# A minibinder against a fibrinogen C-terminal domain-containing protein

The starting design was a 74-residue minibinder against a fibrinogen C-terminal domain-containing protein from Adineta steineri. All structures and binding outcomes here were computed, and none was measured.

Target sequence: MKRGDFTPQEDFYRTWLEYKRGFGDLQQQFWLGNDRLSMLSNQDLYQLRVDMEDFDGQKRFAQYYSFRVSSEQDKYRLSLGLYTKGDAGDSLTLHNGMQFSTKDQDNDLWSNSCAQTRNGAWWYNACRLSNLNGGYLRGNHPTIPATGMGWDTFRGAIYSLKTSEMKIRPVWFKP

Starting binder: MKYVVVKLTDPDDDEIVYFYALKYDDEGVKNLEEYSEEYPNQEIVGEFDSLEELLKEFPDVDQPPMDEDGWIII

Predicted starting complex, target first:
């Protein structure tokens, strides 16, 4: 996943099938695809890094020891290792063990749809501490519910980030 | 740096196969080989000194976006 201040904005309020296959432009904004993500993340021990930037020029990151996404048979369930380093804080461990949800497939822990009410697609519980596939709302959005591209431990639940990038690398990789 | 082609086989359906181009240094390739020995659904099927050479033999390979620090952007 990569998001930024591009015109036109890529739509991230997508269906289950679109998240399964991937969408967007690899040079600008995209989701790789949950099938490709599942295949890659299960073929090695991958660490996760999330790079983020706000509209005030602050750049922060979060990094996790391991990251794996199940096949579609278990609805792309998140398996996340320990938060290892970063200055964005941990807004993803709460989602560990959750299945992926989209506007047309509700797999969350809530009776209503977190994906529909948070305008995104994520490993929702009931509902979120992060929402990086949320609306591109460009900073503060005091309107409830929290529908923006958020990472709560960085800028809170009513702030939509300028850029975000989710990326994986094998734990054995040495820069 | 080396460009490697990895064949990934779906663990639930051995007719579903993906080919990926990845970039690692010599230690990274060695670690990938060691991992592949333990995990039969992954196989290194080519190693190249450049992407141009890789594409001559694997013109339809999937190239997941990688940054300069070896991160695959997902």
């Amino acid at each position: 996943m990569k998001r930024g201040d591009f015109t036109p904005q890529e739509d991230f309020y997508r269906t289950w099938l679109e998240y399964k296959r991937g969408f967007g432009d690899l040079q600008q904004q995209f989701w790789l695809g949950n099938d490709r993500l599942s295949m890659l993340s299960n073929q090695d021990l991958y660490q996760l890094r999330v790079d983020m930037e706000d509209f005030d020029g602050q750049k922060r990151f979060a990094q996790y020891y391991s990251f794996r996404v199940s096949s579609e048979q278990d609805k792309y369930r998140l398996s996340l290792g320990l938060y290892t380093k970063g200055d964005a804080g941990d807004s993803l461990t709460l989602h560990n063990g959750m299945q992926f949800s989209t506007k047309d497939q509700d797999n969350d822990l809530w009776s209503n749809s977190c994906a529909q009410t948070r305008n995104g697609a994520w490993w929702y519980n009931a509902c979120r501490l992060s929402n990086l596939n949320g609306g591109y709302l460009r900073g503060n959005h005091p309107t409830i519910p929290a529908t923006g591209m958020g990472w709560d431990t960085f800028r809170g639940a009513i702030y939509s980030l300028k850029t975000s990038e989710m990326k994986i690398r094998p734990v054995w990789f040495k820069p | 740096m080396k460009y490697v082609v990895v064949k990934l086989t779906d663990p639930d359906d051995d007719e579903i196969v993906y080919f990926y181009a990845l970039k690692y240094d010599d230690e990274g390739v060695k670690n990938l080989e060691e991992y592949s020995e333990e995990y039969p659904n992954q196989e290194i099927v080519g190693e190249f000194d450049s992407l141009e050479e890789l594409l001559k033999e694997f013109p339809d390979v999937d190239q997941p976006p990688m940054d300069e620090d070896g991160w695959i952007i997902i």

The binder's tail, Trp71 to Ile74, lay along the target strand around Ile168, held by backbone hydrogen bonds and side-chain packing. Its first two strands rested on the target helix bearing Met39, Leu40 and Gln43, and its Asp62 and Asp67 formed salt bridges with target Arg36 and Lys167.

A script chose the mutations, all in the binder. Each variant was built on and compared with the incumbent, the best design so far.

## 1. Positions 8, 9 and 64

Mutating leucine 8 to serine, threonine 9 to methionine and proline 64 to glutamate left the prediction about level, so the starting design stayed. Ser8 gave up packing on target Met39 but hydrogen-bonded to target Gln43. Glu64 formed a salt bridge with target Arg36 while binder Asp62 lost its own, suggesting an exchange with little net gain.

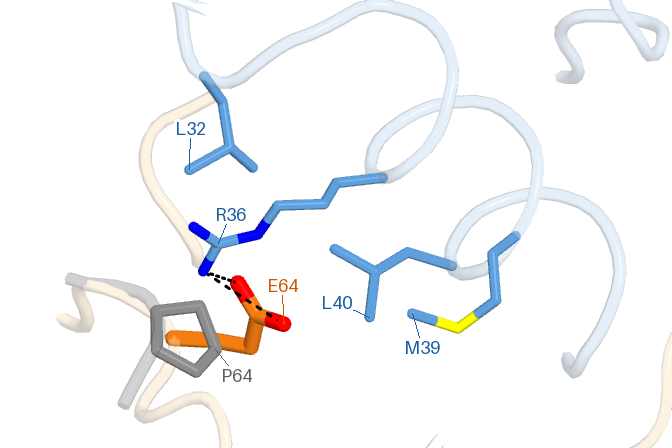
Proline 64 to glutamate near target Arg36 and Leu40, with the old side chain gray, the new one orange and target residues blue. Here and below, any dashes link polar atoms that lie close in one sampled model; the discussion ignores those that don't recur across predictions.

## 2. Positions 8, 12 and 74

Leucine 8 to tyrosine, aspartate 12 to glycine and isoleucine 74 to leucine also came out about even and were not kept. Tyr8 still rested on target Met39. Leu74 retained the backbone hydrogen bonds and packed against target Leu37, Phe67, Met166 and Ile168, so this hydrophobic pocket apparently accepted either isomer.

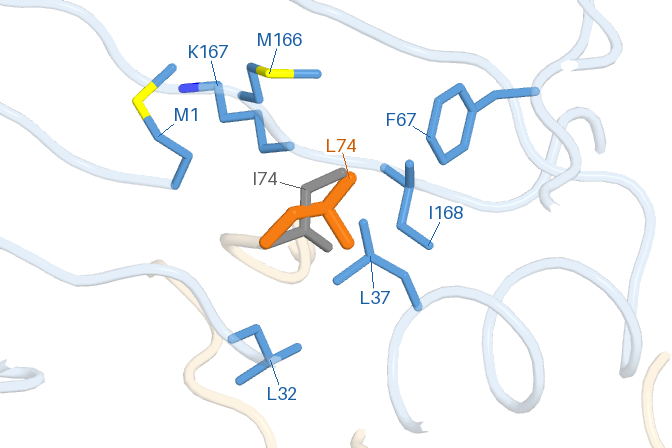
Isoleucine 74 to leucine among target Leu37, Phe67, Met166 and Ile168.

## 3. Positions 12, 28 and 64

With aspartate 12 to leucine, glycine 28 to phenylalanine and proline 64 to glutamine, the variant came out behind in the prediction. It could not be placed reliably on the target. All three original residues had only grazed the surface, so their contacts did not explain the setback.

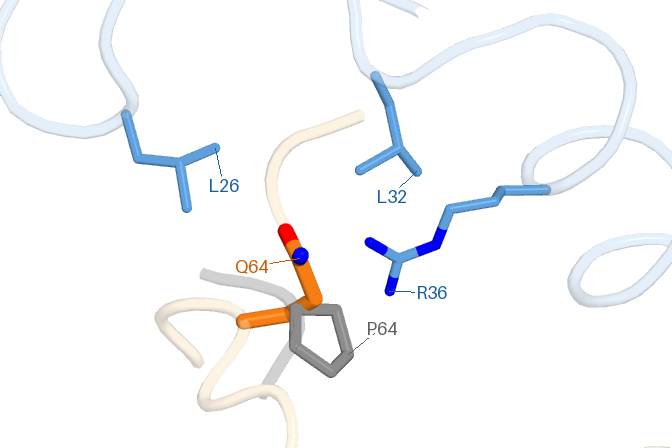
Proline 64 to glutamine near target Leu26, Leu32 and Arg36.

## 4. Positions 25, 28 and 74

Aspartate 25 to tryptophan, glycine 28 to methionine and isoleucine 74 to aspartate came out far behind in the prediction, with no dependable binding arrangement. Ile74 had filled the target's hydrophobic pocket, where burying a charge would be costly. That was a likely cause, although the other mutations may have contributed.

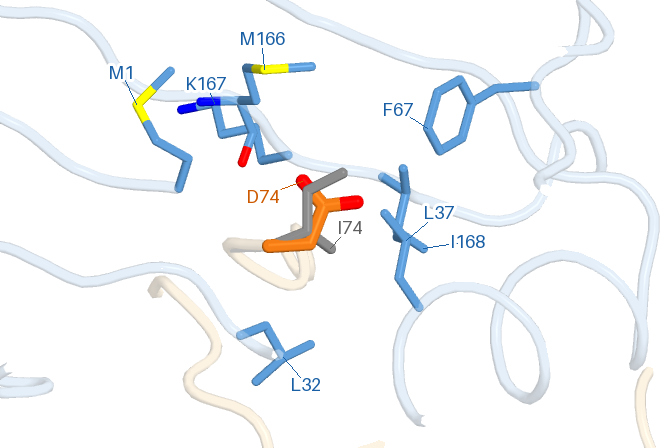
Isoleucine 74 to aspartate beside target Leu37, Phe67, Met166 and Ile168.

## 5. Positions 65, 72 and 74

The variant combining proline 65 to methionine, isoleucine 72 to leucine and isoleucine 74 to glutamate fell far behind in the prediction. Its placement was uncertain too. A second acid at 74 fitted the idea that the pocket disfavors charge, but Pro65 had packed on target Leu26 and Phe30, and Ile72 on target Tyr46, so those changes could also have mattered.

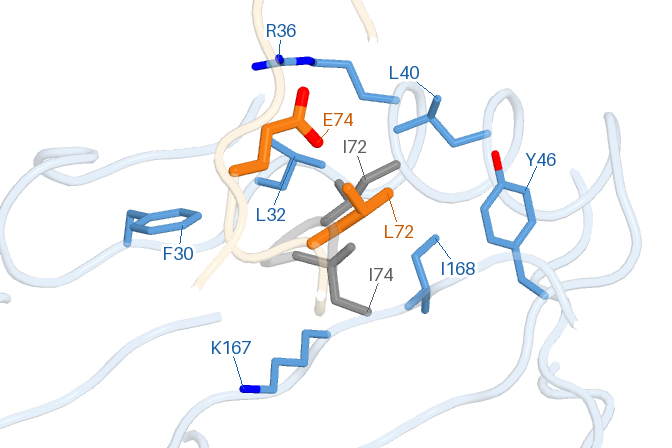
Isoleucine 74 to glutamate and isoleucine 72 to leucine, laid onto the earlier pose near target Leu32, Tyr46 and Ile168.

## 6. Positions 16, 21 and 62

Isoleucine 16 to valine, alanine 21 to isoleucine and aspartate 62 to glutamate came out ahead in the prediction, making a new incumbent. Glu62 kept the salt bridge to target Arg36, while Val16 and Ile21 had no consistent target contact. Binder Leu22 and Tyr24 gained contacts with target Gln43, perhaps through a small adjustment of the fold. No single mutation could be credited.

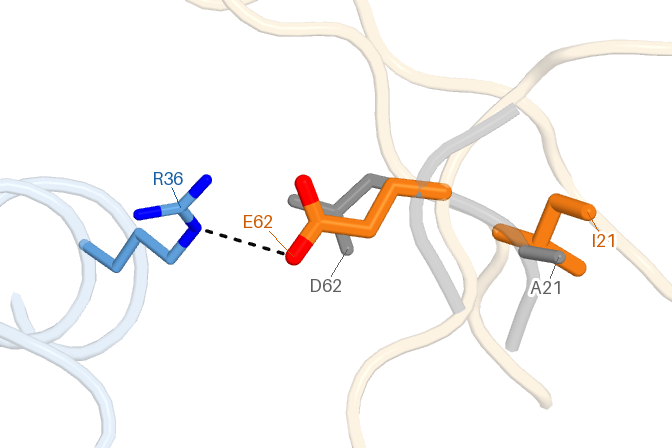
Aspartate 62 to glutamate and alanine 21 to isoleucine, with target Arg36.

## 7. Positions 24, 72 and 73

Tyrosine 24 to proline, isoleucine 72 to tyrosine and isoleucine 73 to leucine put the variant far behind in the prediction. No trustworthy complex emerged. Tyr24 had hydrogen-bonded to target Gln43 and Asp44 and packed on target Trp172. The tail also lost two beta-branched residues, which favor an extended backbone and may have supported its strand pairing.

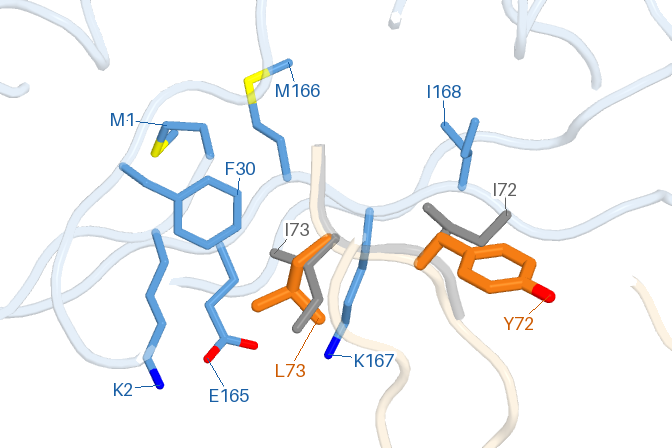
Isoleucine 73 to leucine and isoleucine 72 to tyrosine near target Phe30, Glu165 and Ile168.

## 8. Positions 22, 64 and 73

After leucine 22 to alanine, proline 64 to leucine and isoleucine 73 to valine, the design came out behind in the prediction. Ala22 no longer reached target Gln43, and binder Tyr24 lost its hydrogen bond there. Leu64 moved from target Leu40 to Leu26 and Leu32, while Val73 stayed on target Phe30. The loosened hold on Gln43 may have outweighed the new packing.

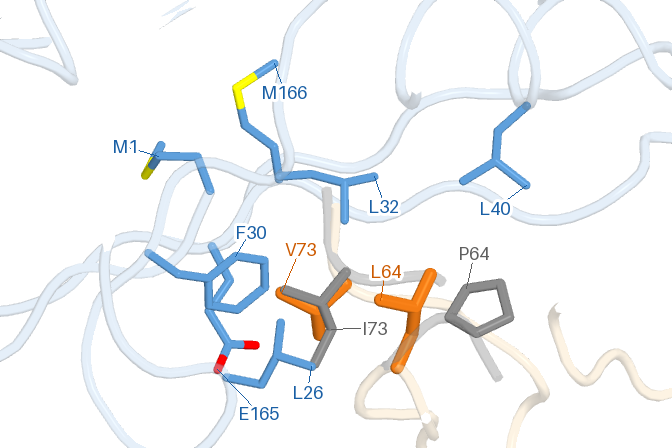
Isoleucine 73 to valine and proline 64 to leucine near target Leu26, Phe30 and Leu32.

## 9. Positions 20, 22 and 23

Tyrosine 20 to phenylalanine, leucine 22 to alanine and lysine 23 to leucine ended far behind in the prediction. The binder shifted, and positions 20 and 22 lost their packing on target Leu40 and Gln43. New salt bridges from binder Asp10 and Asp13 to target Arg21 apparently did not compensate. Ala22 had now featured in two setbacks, though never alone.

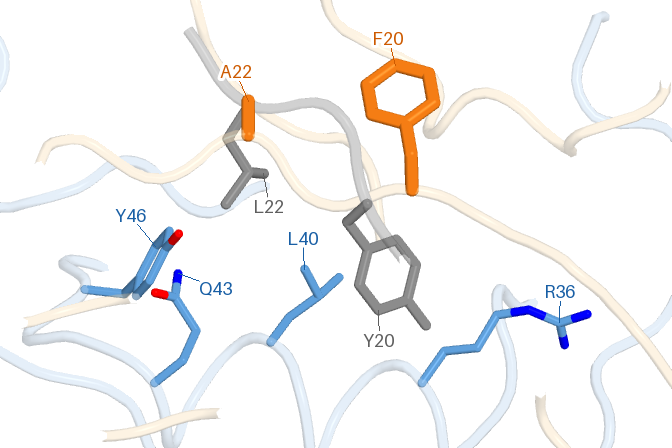
Leucine 22 to alanine and tyrosine 20 to phenylalanine near target Arg36, Leu40 and Gln43.

## 10. Positions 4, 17 and 39

Valine 4 to isoleucine, valine 17 to serine and tyrosine 39 to asparagine moved ahead in the prediction and were carried forward. None of the new residues touched the target steadily, and Tyr39's packing on target Asn42 and Gln43 disappeared. Binder Tyr20 gained a hydrogen bond to the backbone of target Arg36, but the contacts gave no clear reason for the improvement.

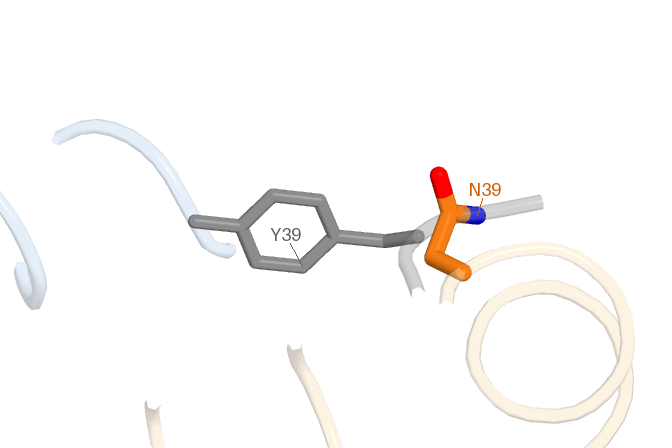
Tyrosine 39 to asparagine, with the old binder laid onto the new pose and no target residue close enough to draw.

## 11. Positions 20, 23 and 31

With tyrosine 20 to methionine, lysine 23 to valine and asparagine 31 to arginine, the variant came out far ahead in the prediction and became the incumbent. Met20 gave up the tyrosine's contacts with target Arg36 and Leu40, Val23 only brushed target Gln43, and Arg31 packed against that glutamine.

The binder shifted, bringing its Val6 onto target Met39, its Leu8 onto target Arg36 and its Asp10 into a salt bridge with target Arg21. Better overall seating probably mattered, but variant 9 had gained some of the same contacts, so those alone were not enough.

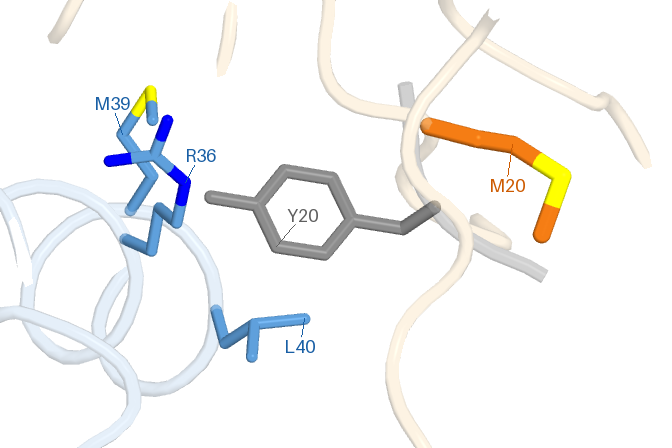
Tyrosine 20 to methionine near target Arg36, Met39 and Leu40.

## 12. Positions 17, 35 and 62

Serine 17 to glycine, tyrosine 35 to alanine and glutamate 62 to methionine came out behind in the prediction. Ala35 lost the tyrosine's hydrogen bond to target Ser38 and its broad packing on target Met39, Asn42 and Ser71. Target Arg36 lost both Ser17's hydrogen bond and Glu62's salt bridge, although Met62 packed against it. Any of these losses could have been responsible.

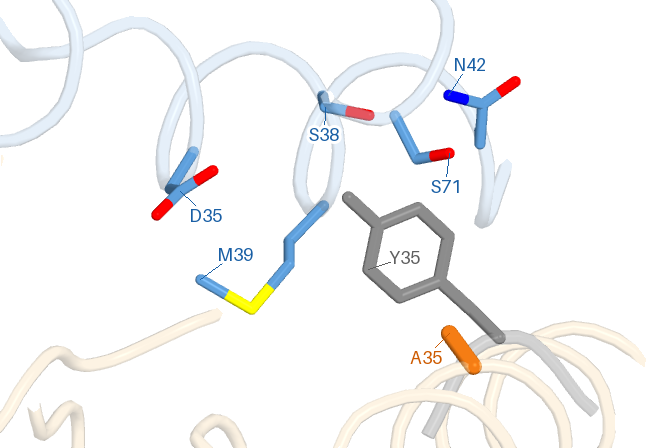
Tyrosine 35 to alanine beside target Ser38, Met39, Asn42 and Ser71.

## 13. Positions 17, 32 and 47

The prediction put serine 17 to glutamate, leucine 32 to isoleucine and glutamate 47 to lysine behind the incumbent. Glu17 turned a hydrogen bond with target Arg36 into a salt bridge, Ile32 packed on target Met39, and Lys47 stayed off the interface. These favorable-looking contacts left the result unexplained.

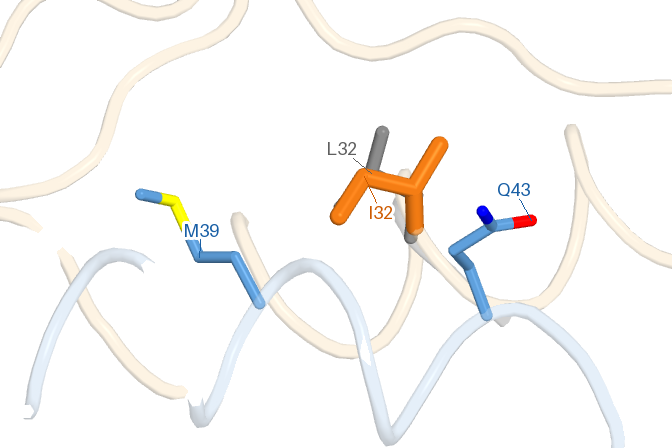
Leucine 32 to isoleucine near target Met39 and Gln43.

## 14. Positions 6, 8 and 12

Valine 6 to isoleucine, leucine 8 to arginine and aspartate 12 to valine finished behind in the prediction. Ile6 stayed on target Met39, and position 12 remained peripheral. Arg8 traded packing on target Arg36 and Met39 for a salt bridge with target Asp35, but came close to target Lys20. Lost packing and like-charge repulsion may have outweighed the bridge.

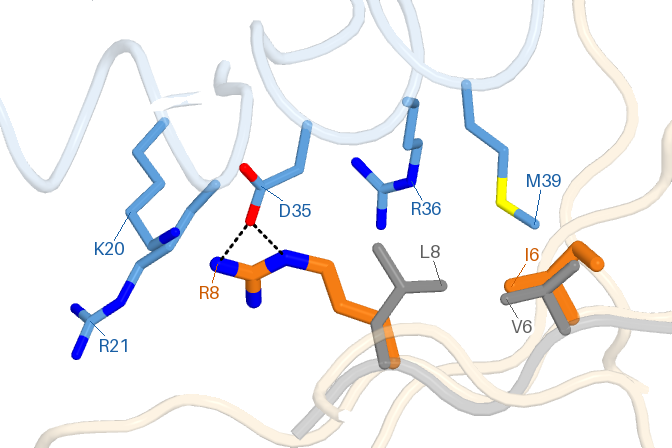
Leucine 8 to arginine and valine 6 to isoleucine near target Lys20, Asp35 and Met39.

## 15. Positions 21, 70 and 71

Isoleucine 21 to glutamate, glycine 70 to tyrosine and tryptophan 71 to alanine came out far behind in the prediction. Trp71 had spread across target Gln47, Arg49, Lys167, Ile168 and Arg169, whereas Ala71 reached only Lys167. Glu21 kept target Leu40 but lost Met39 and Gln43. Tyr70's new packing on target Phe173 and Pro175 seemingly could not offset these losses.

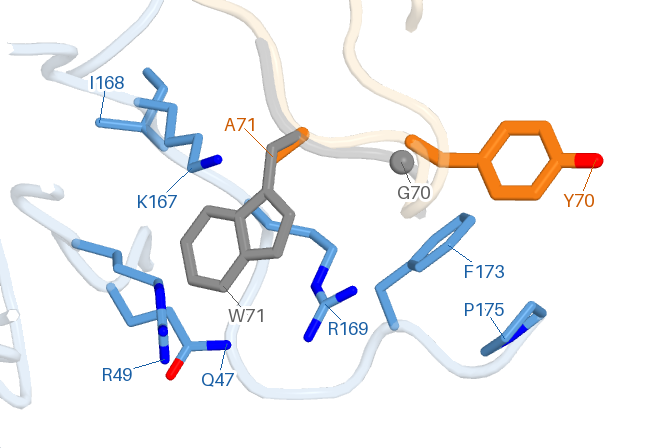
Tryptophan 71 to alanine and glycine 70 to tyrosine near target Arg49, Lys167, Arg169 and Phe173.

## The final design

Variant 11 was the best overall, carrying the mutations from variants 6, 10 and 11. It came out far ahead of the start in the prediction, with a confidently modelled interface.

Final binder: MKYIVVKLTDPDDDEVSYFMILVYDDEGVKRLEEYSEENPNQEIVGEFDSLEELLKEFPDVEQPPMDEDGWIII

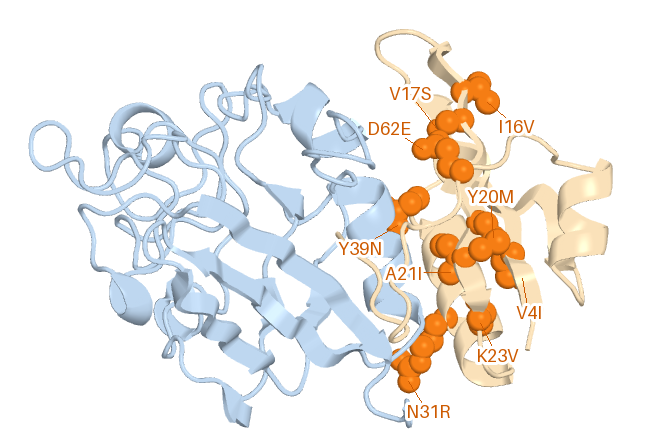
The final complex, with the target pale blue, the binder pale orange and side chains that differ from the start as orange spheres.

## What this target wants

The predictions favored a binder tail paired with the target strand at Met166 and Ile168. That meant isoleucine or leucine at 74 for the hydrophobic pocket, isoleucines at 72 and 73, and a broad tryptophan at 71 against the long side chains of target Arg49, Lys167 and Arg169.

Over the target helix, they favored hydrophobic binder residues Val6, Leu8, Phe19 and Ile21 around target Arg36, Met39 and Leu40, with binder Tyr35 supplying a ring and a hydroxyl near target Ser38. Acids at binder positions 10, 13, 62 and 67 met target Arg21, Arg36 and Lys167.

Variants were disfavored when they put a charge at binder position 8, 21 or 74, or alanine at 22, 35 or 71, and an added salt bridge did not guarantee a gain. Because mutations always came in groups, these preferences remain inferences.